Mutations in a nanobody directed at a ubiquitin Mut7-C domain-containing protein

The nanobody covered a helix, a neighboring strand and nearby loops on its target, a ubiquitin Mut7-C domain-containing protein from Geobacteraceae (the sequence may be one domain of it). All structures were computed, and calculation, rather than measurement, decided whether a mutation strengthened, weakened or maintained binding.

Target sequence: MIEVTVNLLATFRTDRFKEEQQHVPEGTTVGSMVSAFGICEKEVGMALVNGRHAPMAHPLSHGDVLHLAPWIAGG

Starting nanobody: EVQLQASGGGLVQAGGSLRLSCAASGRTSSDSAMAWFRQAPGKEREFVTAINLKLGITSYTDSVKGRFTISRDNAKNTVYLEMNSLKPEDTAVYYCATAPGSAYLAIRSGGGVAYWGQGTQVTVSS

Computed backbone of the complex, before any changes:
Amino acid sequence: MIEVTVNLLATFRTDRFKEEQQHVPEGTTVGSMVSAFGICEKEVGMALVNGRHAPMAHPLSHGDVLHLAPWIAGG
Amino acid sequence: EVQLQASGGGLVQAGGSLRLSCAASGRTSSDSAMAWFRQAPGKEREFVTAINLKLGITSYTDSVKGRFTISRDNAKNTVYLEMNSLKPEDTAVYYCATAPGSAYLAIRSGGGVAYWGQGTQVTVSS
Repeated sequence: MIEVTVNLLATFRTDRFKEEQQHVPEGTTVGSMVSAFGICEKEVGMALVNGRHAPMAHPLSHGDVLHLAPWIAGG
Repeated sequence: EVQLQASGGGLVQAGGSLRLSCAASGRTSSDSAMAWFRQAPGKEREFVTAINLKLGITSYTDSVKGRFTISRDNAKNTVYLEMNSLKPEDTAVYYCATAPGSAYLAIRSGGGVAYWGQGTQVTVSS
């Protein structure tokens, strides 16, 4: 098990959380976390791992900080 | 239909350990969440821990962090709760519950529960 800090932004916080530490198996990806939270991958406008853009397939490591945000209107 | 069988309860001294099991049978799904709740006499049922079975992600109520560990055996459709450093205030009937995997966060407050198991008694003596 590894520990990942997850920050949800904007409407992703609704009925979820703002910031929470998650305990996940080695090999867990950004997309796996998105799925676990009931978020559709198409809804994700931004995914950052330690401040850098990461694809859904990106594997997470112990101590990673993941930020997830929906698409923002008006760019 | 899913049936949940909780077992492994018993009487233990404070500081001791127990391992609970929750076996799922029937029309089970690997895309599920499972949780343990407990209810002490005269109290409301409270969340203890949950696991997303597909993804292995876990969460715990603050009072059990560092003492309790939830795990899954996918081959047996069973989740386990390892309880260490038990205290008299852990005395309760422990219930397992299941929900769709998308309800992993909601199950922590009792939301989205599809099925409840029968409880197993845990008694911790001082």

Numbering is sequential along each chain and follows no antibody scheme. In the binder's CDR2, L55 lay against target helix residues S32, S35 and A36, I57 met target Q22, V24 and M33, and T58 formed a backbone-to-backbone hydrogen bond with H23 of the target strand. In CDR3, L105 rested against target R16, F17 and F37, and R108 formed a salt bridge with target E20. Each step mutated the binder and was compared with the baseline, the best design up to that point, initially this starting nanobody.

Step 1. T58Q+L105D scored below the baseline. The variant could not be placed reliably on the target, so its contacts were unknown. Aspartate put a charge where leucine had met target F17 and F37, a plausible cost despite the nearby R16, but its effect could not be separated from that of T58Q.

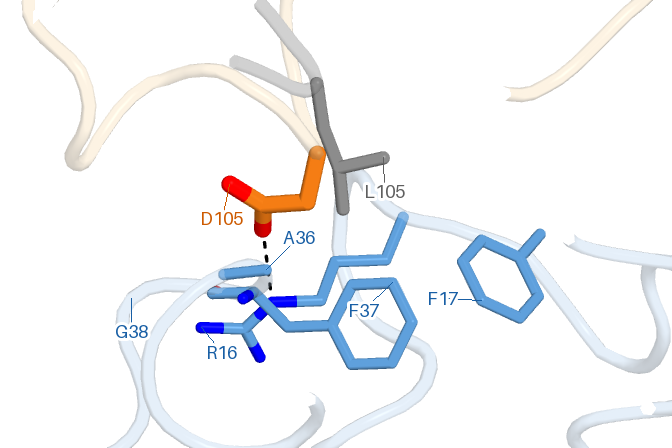
L105D near target R16, F17 and F37, with the old side chain in gray, the new one in orange and target residues in blue. Each close-up shows one of several predicted models, with close polar atoms joined by dashes; the text goes by what most predictions agree on, which may be fewer bonds.

Step 2. L55E+I57V+L105R was disfavored by the calculation, and no dependable binding mode emerged. Two leucines at the interface became charged, while valine shortened the side chain that had reached target Q22, V24 and M33. Any of these losses of nonpolar surface could have contributed.

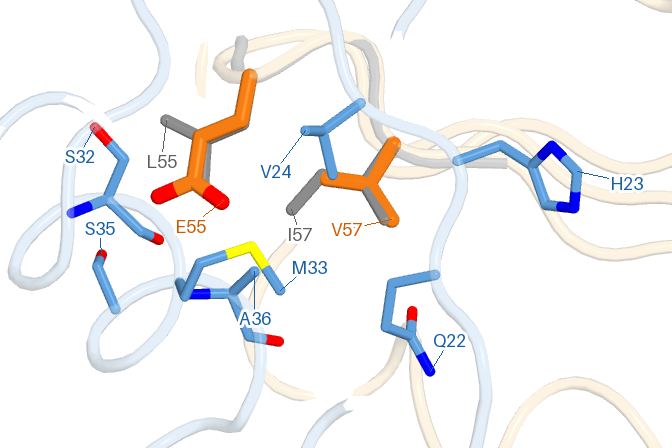
I57V and L55E near target Q22, V24, M33 and A36, with the variant overlaid on the earlier design's pose.

Step 3. Computed binding went down with I57P+L105F, and the complex was poorly defined. Proline may have distorted the backbone next to the hydrogen bond with target H23. Phenylalanine kept binder position 105 nonpolar but may have been too bulky beside target F17 and F37.

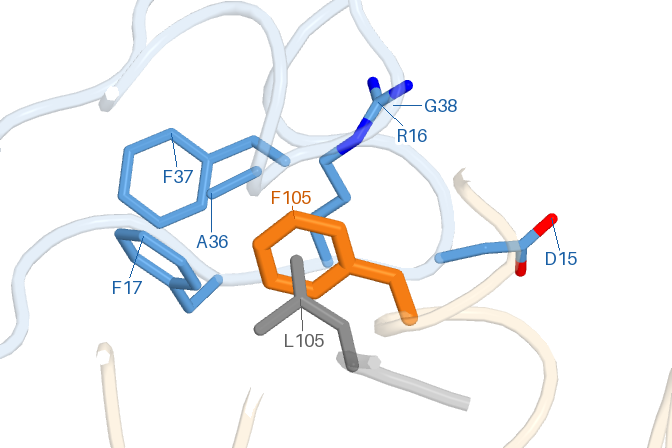
L105F beside target R16, F17 and F37.

Step 4. L55R alone was predicted to be harmful. Leucine had covered the small side chains of target S32, S35 and A36, whereas the arginine variant had no trustworthy placement. This uncharged helix face probably suited a nonpolar partner better than a long, charged one.

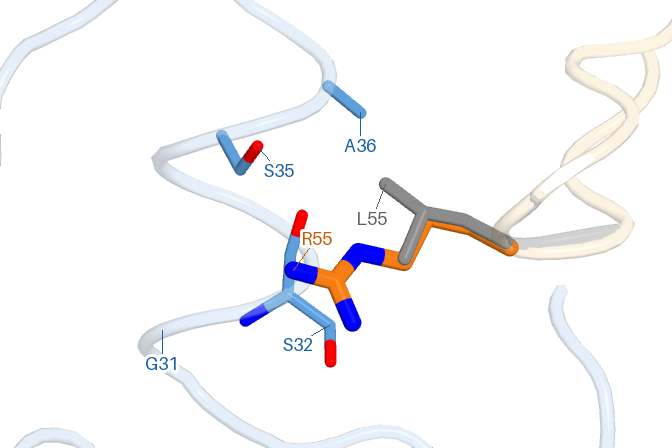
L55R near target S32, S35 and A36, with the variant superimposed on the earlier design's pose.

Step 5. T58H+R108Y was predicted to be tolerated, scoring about level with the baseline, which was kept. Binder H58 retained the backbone bond to target H23 and added side-chain contact with M1 and H23. Y108 gave up the salt bridge but lay against target F17 and E20 and hydrogen-bonded to Q22, while binder Y104 gained contact with target F37. The new interactions may have offset the lost charge pair.

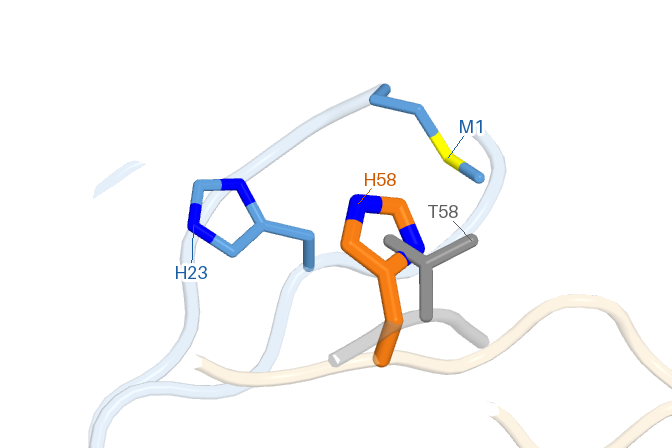
T58H beside target M1 and H23.

Step 6. G56D+S102A+Y104L scored below the baseline and left the binding mode uncertain. The original residues had made only glancing contacts: G56 in CDR2 with target M1, H23, V24 and P25, and in CDR3, S102 with target G38 and Y104 with target Q22 and A36. These contacts did not explain the loss, although replacing a glycine can strain a loop.

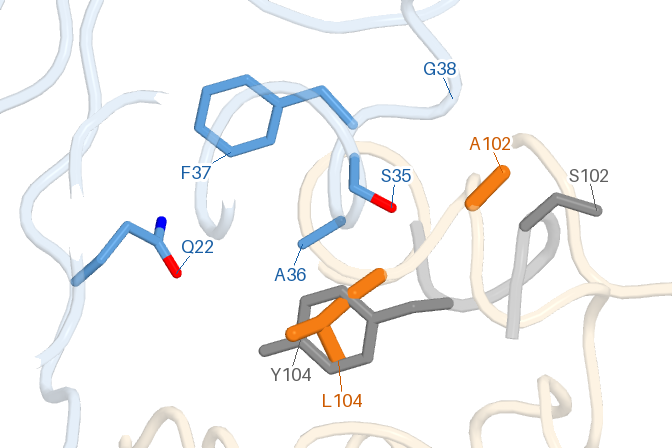
S102A and Y104L near target Q22, A36 and G38.

Step 7. L55F+L105E+R108Y was predicted to be damaging, with no reliable model of the complex. It enlarged the residue on the target helix, placed a charge by target F17 and F37, and removed the salt bridge to E20. The share of each mutation was unresolved.

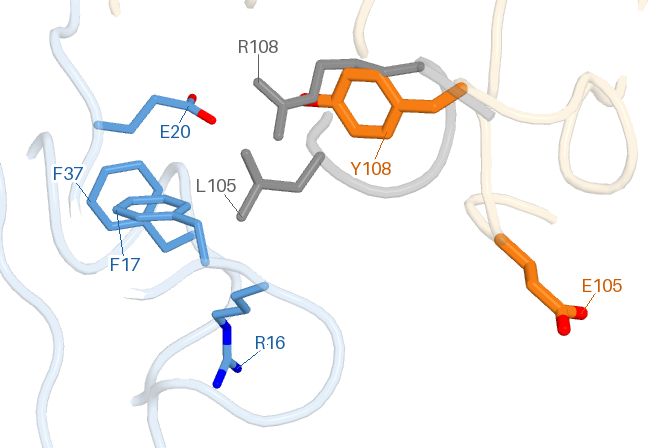
R108Y and L105E near target R16, F17, E20 and F37, with the variant overlaid on the earlier design's pose.

Step 8. The calculation disfavored Y104N+L105Q+R108Y and found no convincing placement for it. Polar amides replaced an aromatic ring and a leucine in CDR3, and target E20 again lost its charged partner. Reduced cover of target F17 and F37 was one possible cause.

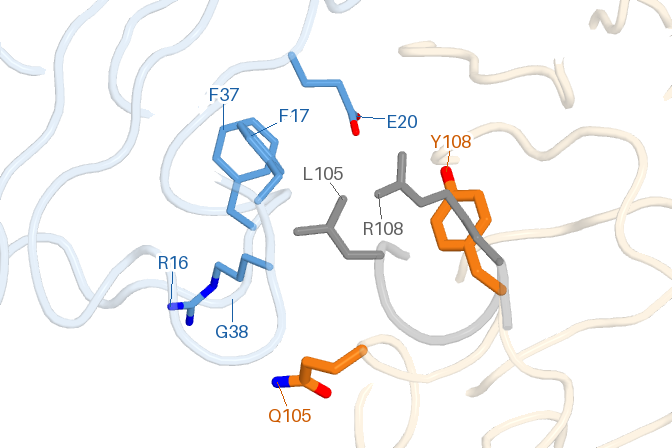
R108Y and L105Q near target R16, F17, E20 and F37, with the variant superimposed on the earlier design's pose.

Step 9. With R108Y alone, computed binding went down. The position of the variant on the target was uncertain, suggesting that the salt bridge to target E20 helped hold the complex in place. The same tyrosine had been tolerated in step 5, so T58H apparently compensated for it there.

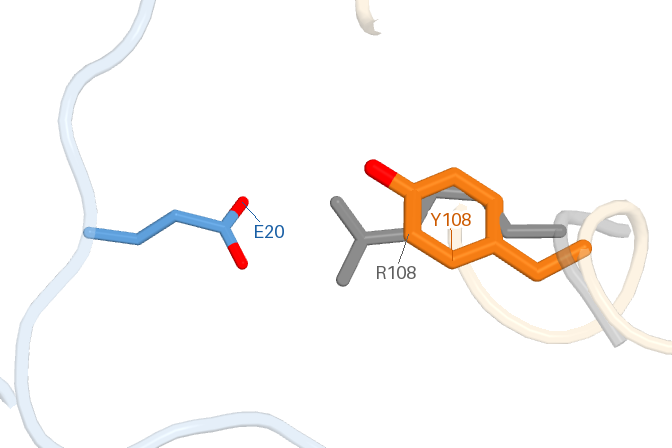
R108Y near target E20, with the variant overlaid on the earlier design's pose.

Step 10. Y104T was predicted to be harmful by itself and yielded no well-defined complex. The tyrosine had only grazed target Q22 and A36, too little to account for the result. Its ring may have supported the shape of CDR3, which would also fit the declines in steps 6 and 8.

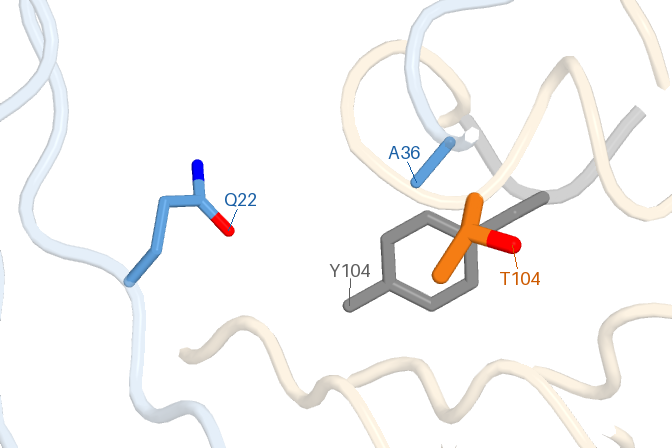
Y104T near target Q22 and A36.

Step 11. L55F+Y104I+R108F scored below the baseline, again without a dependable binding mode. It removed both binder Y104 and the salt bridge to target E20, and mutations at either position had already been disfavored alone. The step therefore revealed little about phenylalanine on the helix.

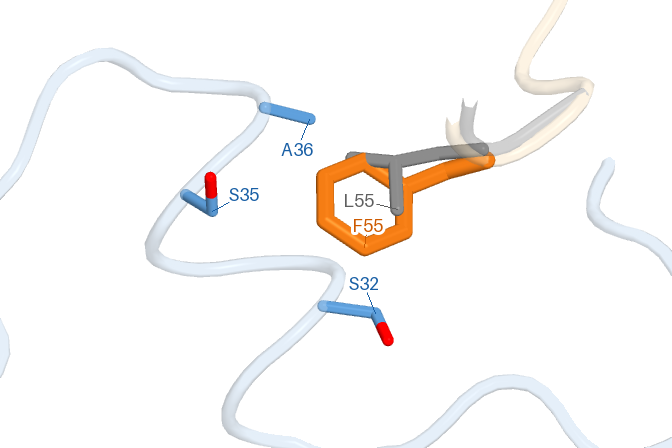
L55F near target S32, S35 and A36, with the variant superimposed on the earlier design's pose.

Step 12. L53V+L55F+G110M scored far above the baseline and replaced it. F55 met the same target residues as leucine had, S32, S35 and A36, and its broad ring may have covered them more fully. Binder positions 53 in CDR2 and 110 in CDR3 made no consistent contact with the target before or after, but could have influenced loop shape, so the gain belonged to the combination. Unlike steps 7 and 11, this one introduced F55 with R108 intact.

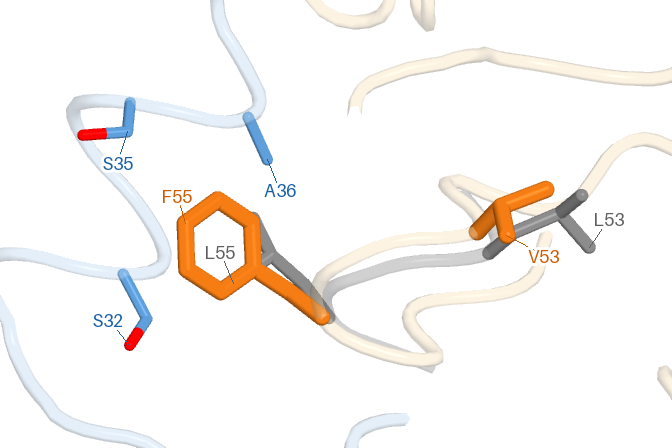
L55F and L53V, shown with target S32, S35 and A36.

Step 13. S102Y+L105T was predicted to be advantageous and was carried forward. T105 kept the contacts with target R16, F17 and F37, while Y102 lightly brushed F37 as well as G38. Elsewhere, binder N52 gained a hydrogen bond to the backbone of target A36, I57 picked up the contact with target Q22 also seen at the start, and framework residue Y60 met target H23. A compact, uncharged threonine may have let the binder settle more closely, but neither mutation was tested alone.

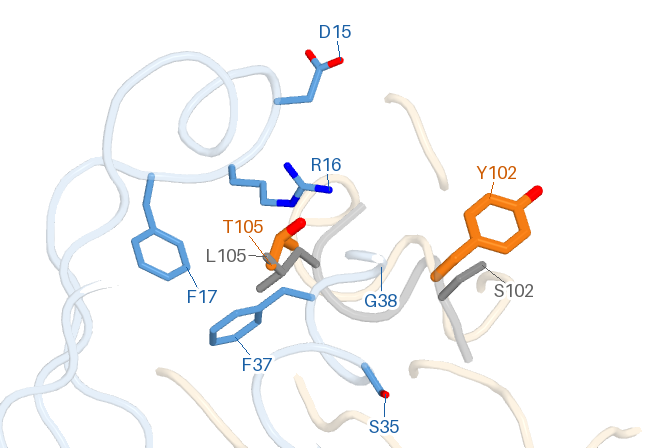
L105T and S102Y near target R16, F17, F37 and G38.

Step 14. Computed binding went up with T58A, which joined the baseline. Alanine preserved the hydrogen bond to target H23, as expected for an interaction between backbones. The threonine side chain was evidently dispensable, although the contacts did not show why alanine was favored.

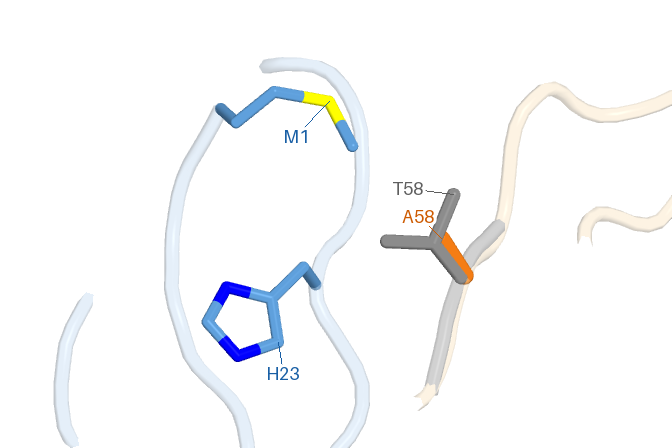
T58A beside target M1 and H23.

Step 15. A58H+G101R+T105P was disfavored by the calculation and was not retained. H58 kept the backbone bond and added contact with target M1 and H23. In CDR3, G101 had only skimmed target A36, whereas R101 hydrogen-bonded to target S35, including its backbone, and P105 still met R16, F17 and F37. Binder S59 gained a hydrogen bond to target E20, and both S59 and R108 pressed against that residue. These added contacts did not explain the decline; losing a glycine and gaining a proline may have strained CDR3.

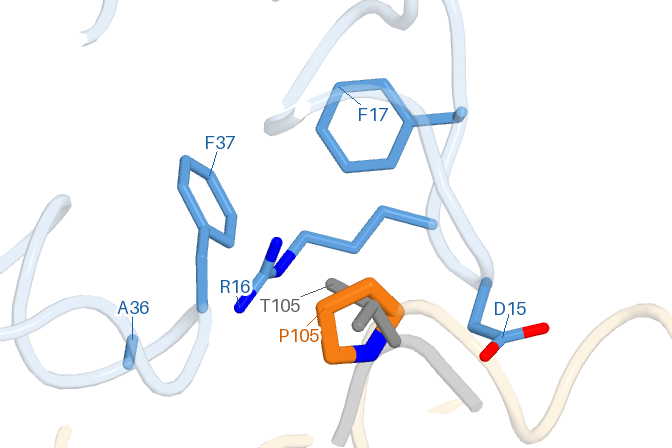
T105P beside target R16, F17 and F37.

Step 16. F55Y+R108P scored far below the baseline, and the variant could not be positioned reliably. Tyrosine added a hydroxyl to the ring lying on target S32, S35 and A36. Proline removed the salt bridge to target E20 and constrained the CDR3 backbone. Step 9 made the latter mutation a likely contributor, but the effect of F55Y remained unknown.

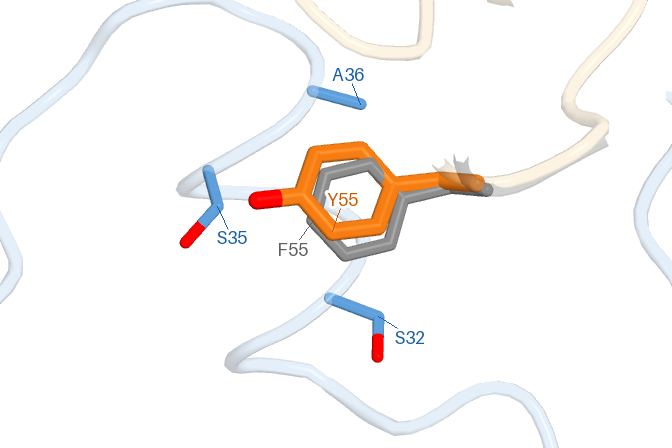
F55Y near target S32, S35 and A36, with the variant overlaid on the earlier design's pose.

The best design was the one from step 14, carrying L53V+L55F+T58A+S102Y+L105T+G110M. It scored far above the starting nanobody, and its interface was predicted with confidence.

Final nanobody: EVQLQASGGGLVQAGGSLRLSCAASGRTSSDSAMAWFRQAPGKEREFVTAINVKFGIASYTDSVKGRFTISRDNAKNTVYLEMNSLKPEDTAVYYCATAPGYAYTAIRSMGGVAYWGQGTQVTVSS

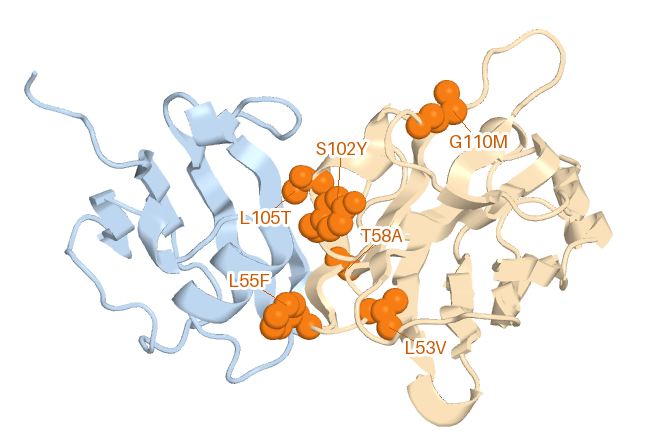
The final complex, with the target in pale blue, the binder in pale orange and side chains that differ from the start as orange spheres.

On the target helix, the predictions favored a nonpolar residue at binder position 55 over S32, S35 and A36, with phenylalanine in the best design and N52 alongside at A36. Along the strand, they favored I57 against target Q22, V24 and M33, alanine at 58 with its backbone bonded to H23, and Y60 against that same histidine. In CDR3, they favored R108 paired with target E20, a compact, uncharged residue at 105 against R16, F17 and F37 (threonine, introduced with Y102), and tyrosine at 104, which in the final model hydrogen-bonded to target Q22 and lay against Q22 and F37.

The calculations argued against charge at 55, smaller residues at 104 and uncompensated loss of the salt bridge at 108. Charged or bulky residues at 105 and prolines in the binding loops were also disfavored, though they were tested only in combination with other mutations.